The target was UPF0248 protein Arcpr_0226, from Archaeoglobi.

Target sequence: MKIKEILDKFKWHPNYDISKVTVVYIDRPKGFSEIRGDEIEKAGYKFLYLKSGLMIPVHRVVEIRYDKEVVWRKGDVEKQV

Starting antibody Fv, numbered sequentially along each chain: VH: QVQLVQSGAEVKKPGESVKVSCKASGYPLEVGFIHWVRQAPGQGLEWMGWILLFLGIIQYNEKFKGRVTITADKSTSTAYMELSSLRSEDTAVYYCARSLDLKDYWGQGTTVTVSS VL: DIQMTQSPSSLSASVGDRVTITCKASQNIRTYLAWYQQKPGKAPKLLISSDYILQSGVPSRFSGSGSGTDFTLTISSLQPEDFATYFCQQSAGLSRTFGQGTKVEIK

In silico complex, binder last:
């Protein structure tokens, strides 16, 4: 399942709260940053478009959590489960 | 009220399979994680896996890879855990659990006894 | 795979005692650690979730602390209903791992 599809499901499902979604991405230089799902205006296949006007390349996303529990991690991490 | 009710105790022989059910009520099955956790007599807790039905994703404990199958049926509001190729070491109480709105809910446990 | 090691494996204490249980992770799990209580013949009960969130209905004498690899559950003044087995659990990745448990017994 692609990141856009995951984020859109959380956004539109009546029993989920998009503000409880956390997206972790690679930030320059070699750090990680987090955004909440309610900071995202639109999820695209190549970019996340934030309400702030910032665009985050989808290939930099490494983890998605809901209510602090991991629901998706980039390929290398999933191999450890 | 949110509730998880599990199927009854099972006695099995080595090499057989067991399928434990976990019926959820009081909240839609597809919301939140359903975990399976077991506890052998006198031992600690061992996580077996989870299902997040709303996204159609499942994670298993690598220890059980190939032997455990977690499924869910939304129409009956029931989750299942099937453990195959049973051994005596699989004798345990098996729990289903879900976390919802800062509270956890556990089934009553299902005792599975594997003996010759 | 993240291993969780609890200590001690058991302890004896009296009502009113301050009890401390530790949990060590094999790698950095930030604050993604939970504490469970289990009484004989019962399912486990979540006490403290990630980021030290005390669960509804859990008395304030329970608290969690730590970050990275070293974590502590503290019971500030032990009560009769607190004699139980306690487990830590990590949720830093897609898998979950419990510690082996700490049994708190009447002295």
């Amino acid at each position: 399942m692609k990141i856009k599809e995951i984020l859109d499901k959380f956004k539109w499902h009546p029993n989920y709260d998009i503000s409880k979604v956390t997206v972790v991405y690679i930030d320059r230089p070699k750090g990680f940053s987090e955004i909440r799902g309610d900071e995202i205006e639109k999820a695209g296949y190549k970019f996340l478009y934030l309400k702030s006007g910032l665009m985050i390349p989808v290939h930099r996303v490494v983890e998605i959590r809901y209510d602090k529990e991991v629901v998706w991690r980039k390929g290398d991490v999933e191999k450890q489960v | 009220q949110v509730q998880l009710v599990q199927s009854g105790a099972e006695v099995k022989k080595p090499g057989e399979s067991v399928k434990v059910s976990c019926k959820a009520s009081g909240y839609p099955l597809e919301v939140g994680f359903i975990h399976w956790v077991r506890q052998a007599p006198g031992q600690g807790l061992e996580w077996m896996g989870w299902i997040l039905l709303f996204l159609g994703i499942i994670q298993y404990n690598e220890k059980f890879k190939g032997r455990v199958t977690i499924t869910a049926d939304k129409s009956t509001s029931t989750a299942y855990m099937e453990l195959s190729s049973l051994r005596s070491e699989d004798t345990a109480v098996y729990y289903c659990a879900r976390s919802l709105d800062l509270k956890d809910y556990w089934g009553q446990g299902t005792t599975v006894t594997v003996s010759s | 795979d993240i291993q969780m090691t609890q200590s001690p494996s058991s302890l004896s204490a009296s009502v009113g005692d301050r009890v401390t249980i530790t949990c060590k992770a094999s790698q950095n799990i930030r604050t993604y650690l939970a504490w469970y209580q289990q009484k004989p013949g019962k399912a486990p009960k979540l006490l403290i979730s990630s980021d030290y969130i005390l669960q509804s209905g859990v008395p304030s004498r329970f608290s969690g602390s730590g970050s990275g690899t070293d974590f502590t559950l503290t019971i500030s003044s032990l009560q009769p209903e607190d004699f139980a087995t306690y487990f830590c659990q990590q949720s830093a990745g897609l898998s979950r791992t419990f510690g082996q448990g700490t049994k708190v017994e009447i002295k």

Every structure and outcome here was predicted by computer, and none was measured in an experiment.

The first candidate carried heavy Phe54→Val/Leu100→Phe. Phe54, in CDR-H2, had packed against target Lys9, Phe10, His13 and Tyr16, while Leu100, in CDR-H3, had no stable contact. Predicted association was favored over the starting design, and this candidate became the parent. Val54 kept only His13 and Tyr16, but heavy Leu55 now reached target Met1, Ile6 and Val71, and Phe100 met target Tyr16 and Tyr66. Extra room for Leu55, the new aromatic packing, or both may have helped.

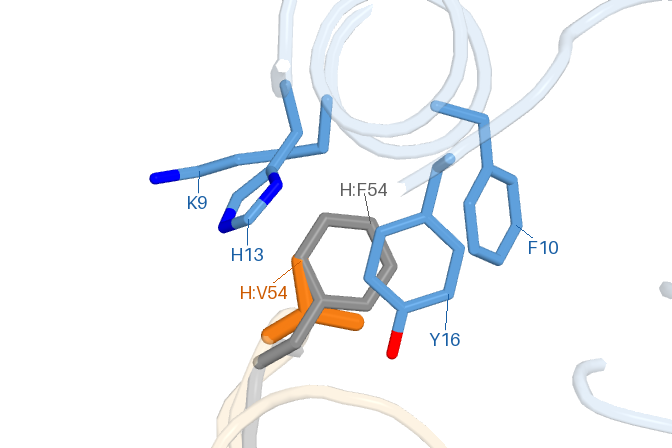
Heavy Phe54→Val, with the old side chain gray, the new one orange, and target Lys9, Phe10, His13 and Tyr16 blue. Only one of the repeated predictions is pictured each time, with dashes for its possible hydrogen bonds; a bond that most other predictions lack is treated as absent in the text.

Next came heavy Ile58→Pro/light Asp51→Glu. Ile58 had touched target Val81 and shared a backbone hydrogen bond with Lys79; Asp51, in CDR-L2, had a salt bridge to target Lys68. The modelled complex was likely far looser than the parent's. It could not be placed reliably, leaving no contacts to interpret. Proline lacks a backbone NH and glutamate extends the charge outward, so either might have been disruptive.

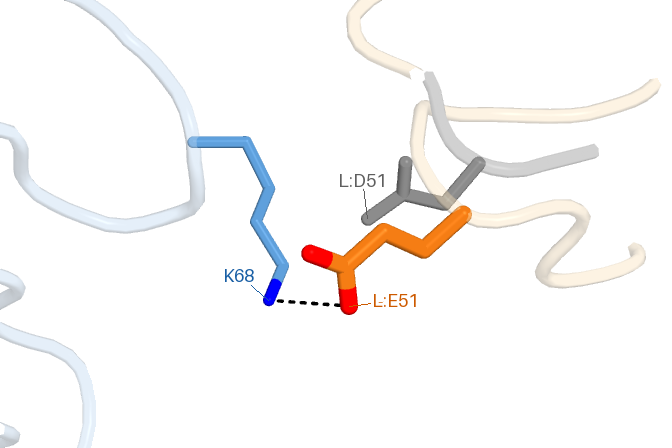
Light Asp51→Glu beside target Lys68.

Heavy Val31→Ile/light Ser91→Phe changed a CDR-H1 residue resting on target Asn15 and a CDR-L3 residue that grazed target Arg65 and Lys68 through Val70. Predicted affinity stayed about level, and the parent was kept. Ile31 still met Asn15. Phe91 packed against Lys68 while light Asp51 stopped doing so, perhaps an even trade.

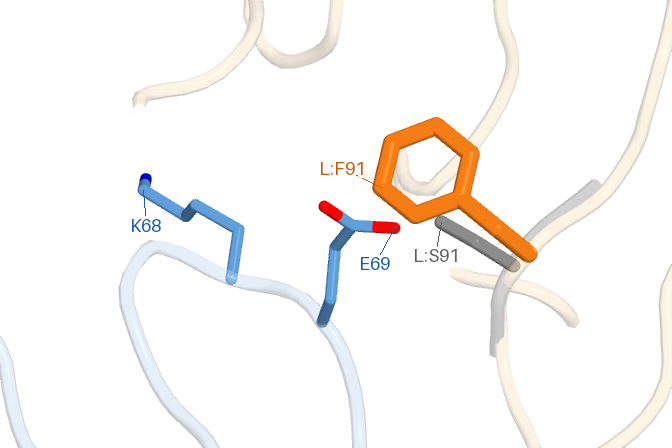
Light Ser91→Phe with target Lys68 and Glu69.

In heavy Glu30→Ile/Val54→Tyr, both original residues had touched target His13 and Tyr16, with Glu30 hydrogen-bonding to each. With these edits, the binder's hold was predicted to loosen, so neither was kept. Ile30 lost the bond to His13. Tyr54 reached target Lys9 and Phe10, but heavy Leu55 lost target Ile6. The missing hydrogen bond or renewed crowding at heavy 54 could have been responsible.

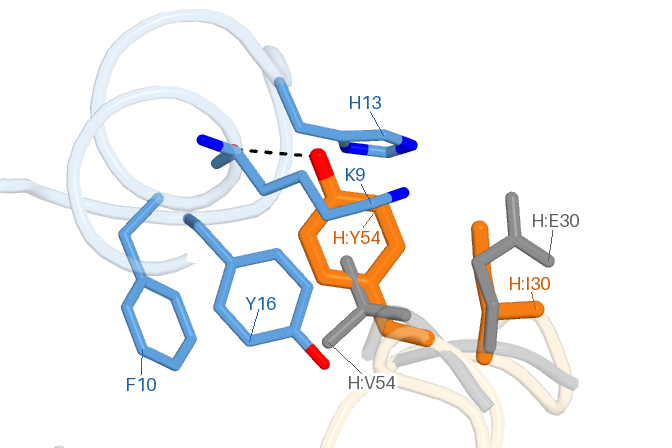
Heavy Glu30→Ile/Val54→Tyr with target Lys9, Phe10, His13 and Tyr16.

Heavy Val54→Met/light Asp51→Asn replaced the valine on target His13 and Tyr16 and the acid paired with target Lys68. The pair weakened predicted binding and was dropped. Asn51, being neutral, lost the salt bridge. Met54 spread onto target Lys9 and Phe10, while heavy Leu55 lost target Val71 and heavy Glu30 lost its His13 bond. Bulk at heavy 54 again seemed to cost its neighbors, though the lost charge was equally suspect.

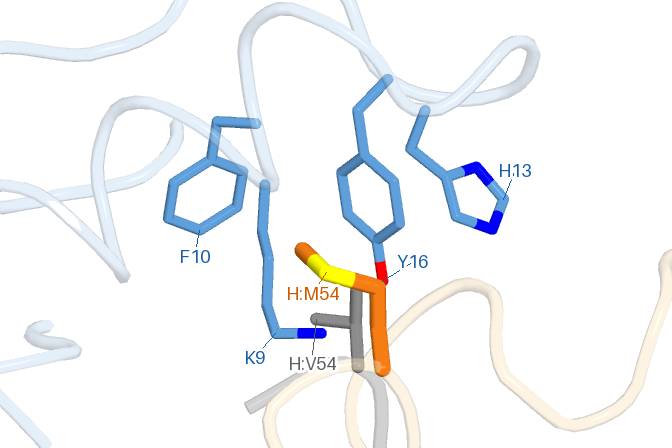
Heavy Val54→Met with target Lys9, Phe10, His13 and Tyr16.

Heavy Leu53→Asp/light Arg30→Leu altered a leucine with no lasting target contact and a CDR-L1 arginine that paired with target Glu34 but lay near the like-charged target Arg65. The computed result was a probable loss in affinity, and the parent stayed. Neither new residue engaged the target. The lost salt bridge may have mattered, or the aspartate may have unsettled CDR-H2.

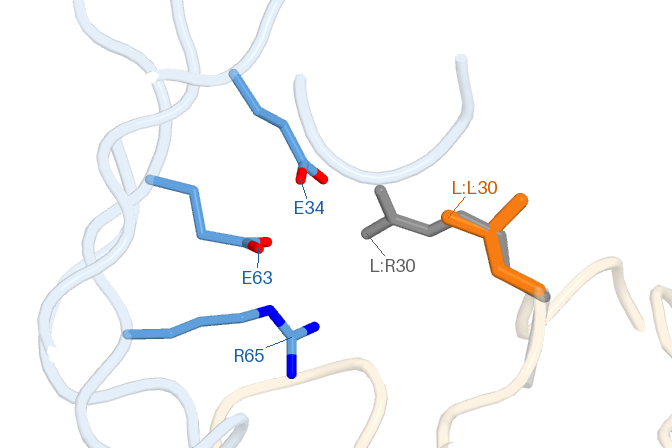
Light Arg30→Leu with target Glu34, Glu63 and Arg65.

The next candidate was heavy Leu102→Asn/light Leu94→Tyr. Leu102, in CDR-H3, had rested on target Asp67, and Leu94, in CDR-L3, on target Val70, Val71 and Asp76. Predicted association was disfavored relative to the parent, which was retained. Asn102 made a backbone hydrogen bond to Asp67, and Tyr94 lay along target Val70 through Arg73, bonding to the Arg73 backbone. Those bonds may not have repaid the cost of taking polar groups out of water.

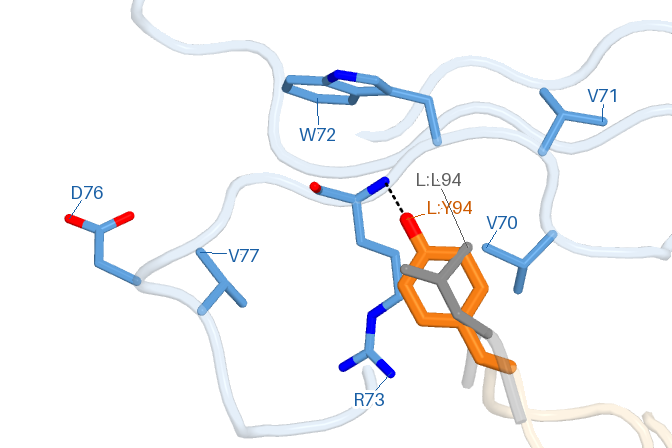
Light Leu94→Tyr with target Val70, Val71, Trp72, Arg73 and Asp76.

Heavy Leu55→Phe was tried alone. The leucine had sat in a largely hydrophobic patch formed by target Met1, Ile6, Lys9, Phe10 and Val71. The modelled complex was likely looser than the parent's, and the edit was discarded. Phe55 touched the same residues, while heavy Val54 traded target His13 for Lys9. The larger, flat ring probably fitted less well and nudged the loop.

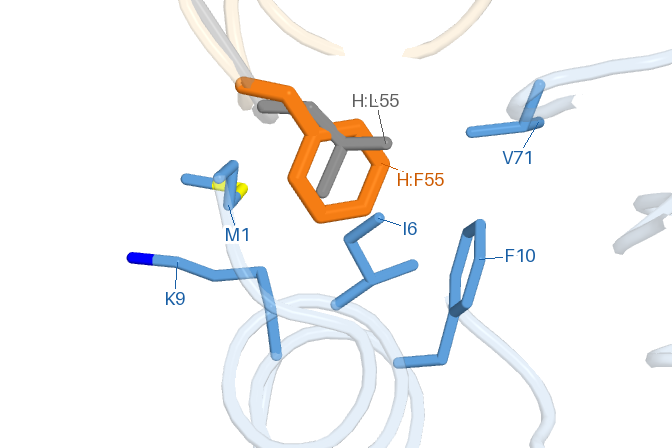
Heavy Leu55→Phe among target Met1, Ile6, Lys9, Phe10 and Val71.

Heavy Gly56→Gln/light Asp51→Gln changed a glycine that shared a backbone hydrogen bond with target Val81, along with the acid facing target Lys68. Predicted affinity fell, and the parent stood. Gln56 kept its bond and added packing on Val81, but Gln51 made no stable contact. Every replacement of light Asp51 had accompanied a decline, although always with a second edit; here, losing glycine's flexibility could also have hurt.

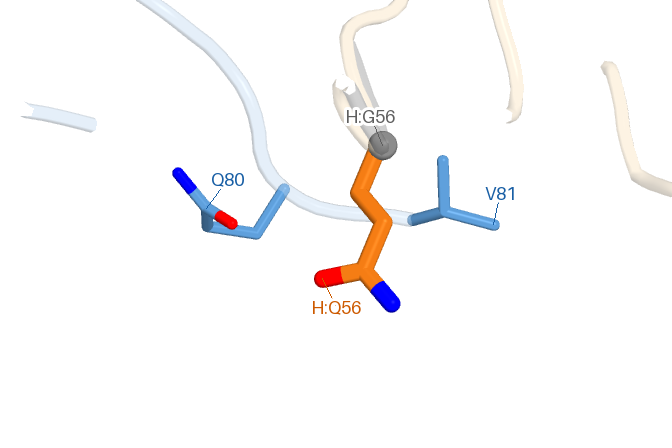
Heavy Gly56→Gln with target Gln80 and Val81.

Light Arg30→His/Ile53→Gln replaced the arginine paired with target Glu34 and an isoleucine that only brushed target Lys68. The binder's hold was expected to stay about the same, so the parent remained. His30 lost the salt bridge, and Gln53 stayed peripheral. The bridge therefore looked dispensable, perhaps offset by repulsion from target Arg65, which shifted suspicion for the earlier loss toward heavy Leu53→Asp.

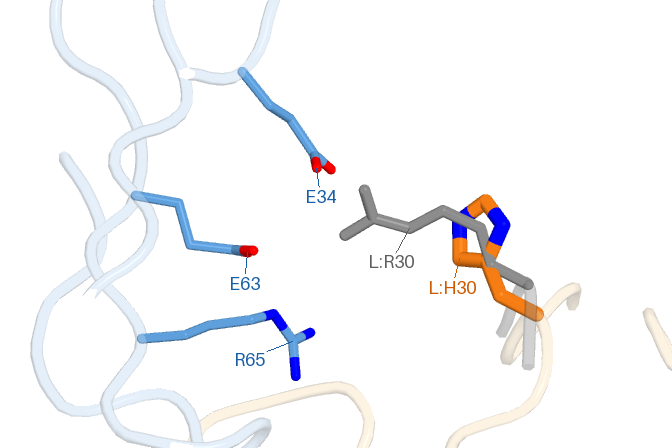
Light Arg30→His with target Glu34, Glu63 and Arg65.

Heavy Ile58→Val/light Ile53→Ser shortened the residue touching target Lys79 and Val81 and the one grazing target Lys68. Predicted binding was essentially unchanged, and neither edit was adopted. Both new residues were out of steady contact, suggesting that these edge positions contributed little. The light Asp51 salt bridge and the heavy Glu30 bond to target His13 also vanished, so neither appeared essential.

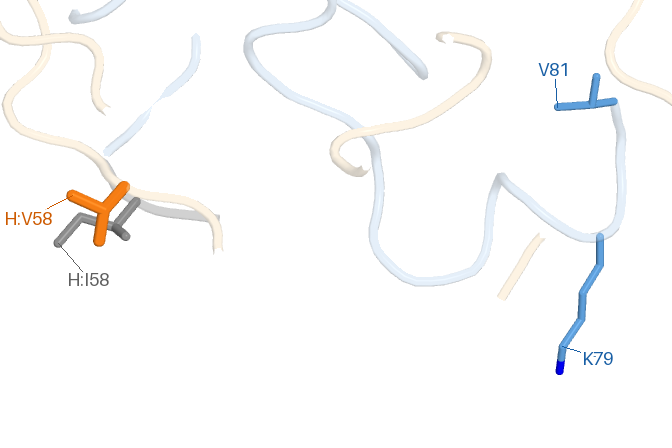
Heavy Ile58→Val with target Lys79 and Val81.

Heavy Leu53→Ala/Leu55→Tyr changed the leucine with no stable contact and the one seated among target Met1, Ile6, Lys9, Phe10 and Val71. The prediction pointed to a large loss in affinity, and the pair was dropped. Ala53 still made no contact. Tyr55 hydrogen-bonded to the backbone of Ile6 and Phe10 but lost Val71. As with phenylalanine, a ring seemed to fit poorly, and removing Leu53 may also have deprived the loop of support.

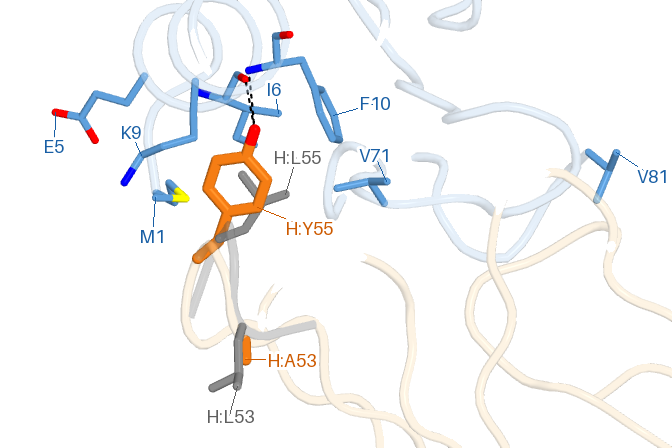
Heavy Leu53→Ala/Leu55→Tyr with target Met1, Ile6, Lys9, Phe10 and Val71.

In heavy Val31→Tyr/Leu102→Lys, the old residues had rested on target Asn15 and Asp67, respectively. Predicted association was strongly disfavored, leaving the parent in place. Tyr31 added contact with target Tyr16 while heavy Phe100 lost it, and Lys102 formed no stable contact despite the nearby acid. The tyrosine may have displaced Phe100, and heavy 102 had now fared poorly with both polar replacements, though neither was tested alone.

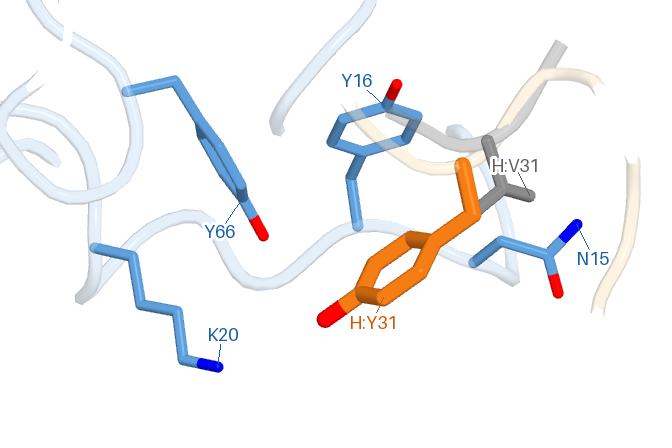
Heavy Val31→Tyr with target Asn15, Tyr16, Lys20 and Tyr66.

Heavy Ile57→Ser changed a CDR-H2 residue that had only skimmed target Val71, Glu78, Lys79 and Val81. The modelled complex was likely tighter, and this candidate became the parent. Ser57 packed against Glu78, and a small polar residue plausibly suited this charged edge better. Contacts elsewhere were both gained and lost. A new hydrogen bond from heavy Ser99 to target Glu69 had also appeared in several weaker candidates, so it could not explain the gain alone.

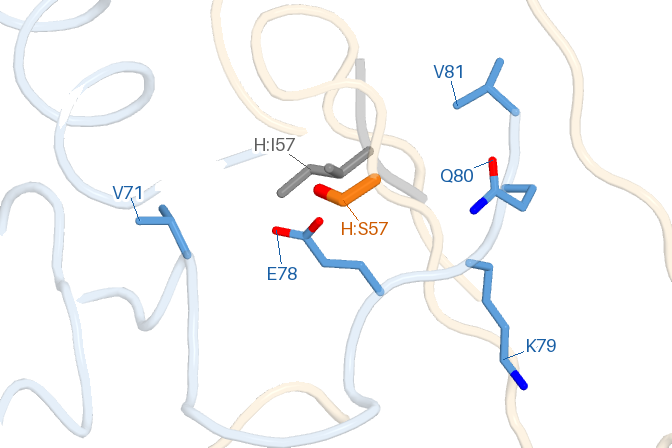
Heavy Ile57→Ser with target Val71, Glu78, Lys79 and Val81.

Heavy Glu30→Asp/Asp104→Ala shortened the acid hydrogen-bonded to target His13 and removed a CDR-H3 acid with no stable target contact. Predicted affinity rose, and both edits were carried forward. Asp30 kept the bond, packed against His13, and restored a backbone hydrogen bond to target Tyr16 that the parent had lost. The shorter acid may have seated CDR-H1 more closely, but Ala104, still out of contact, could have helped indirectly.

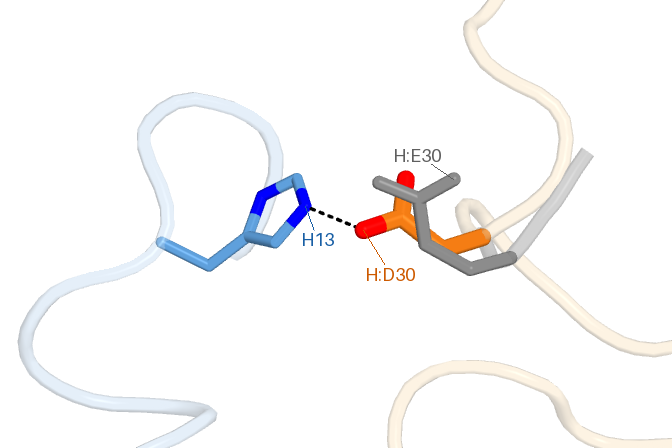
Heavy Glu30→Asp beside target His13.

That candidate was the best overall, carrying heavy Glu30→Asp/Phe54→Val/Ile57→Ser/Leu100→Phe/Asp104→Ala and an unchanged light chain. It was predicted to bind far better than the starting design, with a confidently modelled interface.

Final sequence: VH: QVQLVQSGAEVKKPGESVKVSCKASGYPLDVGFIHWVRQAPGQGLEWMGWILLVLGSIQYNEKFKGRVTITADKSTSTAYMELSSLRSEDTAVYYCARSFDLKAYWGQGTTVTVSS VL: DIQMTQSPSSLSASVGDRVTITCKASQNIRTYLAWYQQKPGKAPKLLISSDYILQSGVPSRFSGSGSGTDFTLTISSLQPEDFATYFCQQSAGLSRTFGQGTKVEIK

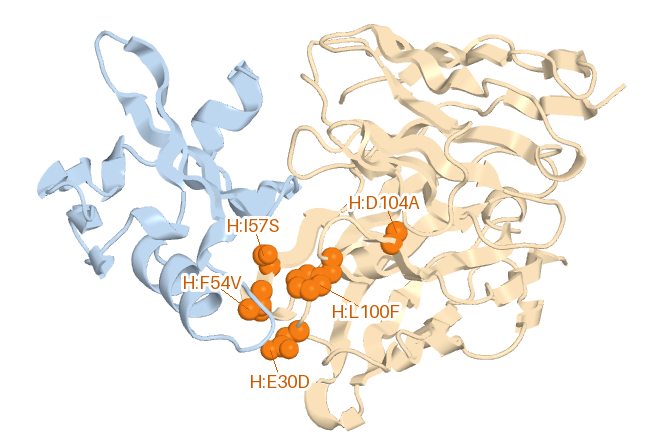
The whole final complex, with the target pale blue, the binder pale orange, and side chains that differ from the start as orange spheres.

The predictions favored a binder that placed leucine at heavy 55 in the target's Met1, Ile6, Phe10 and Val71 patch, with a compact valine beside it at heavy 54. Around target His13, Tyr16 and Tyr66, they favored a short acid at heavy 30, a modest aliphatic residue at heavy 31 and phenylalanine at heavy 100. Small, polar serine suited heavy 57, near target Glu78.

Along target Arg65 through Val71, the favored designs kept leucines at heavy 102 and light 94, aspartate at light 51 facing Lys68, and arginine at light 96 facing Glu69. Heavy Phe33, heavy Leu52 and light Tyr32 also held this stretch, but they, like light Arg96, were never varied. Light 30, 53 and 91 tolerated some change.

The predictions argued most directly against an aromatic ring at heavy 55. With less certainty, because the edits came in pairs, they disfavored bulk at heavy 31 and 54, proline at heavy 58, polar residues at heavy 102, tyrosine at light 94, and replacing heavy Leu53, heavy Gly56 or light Asp51. A side chain that fitted without disturbing its neighbors generally did better than one that simply touched more of the target.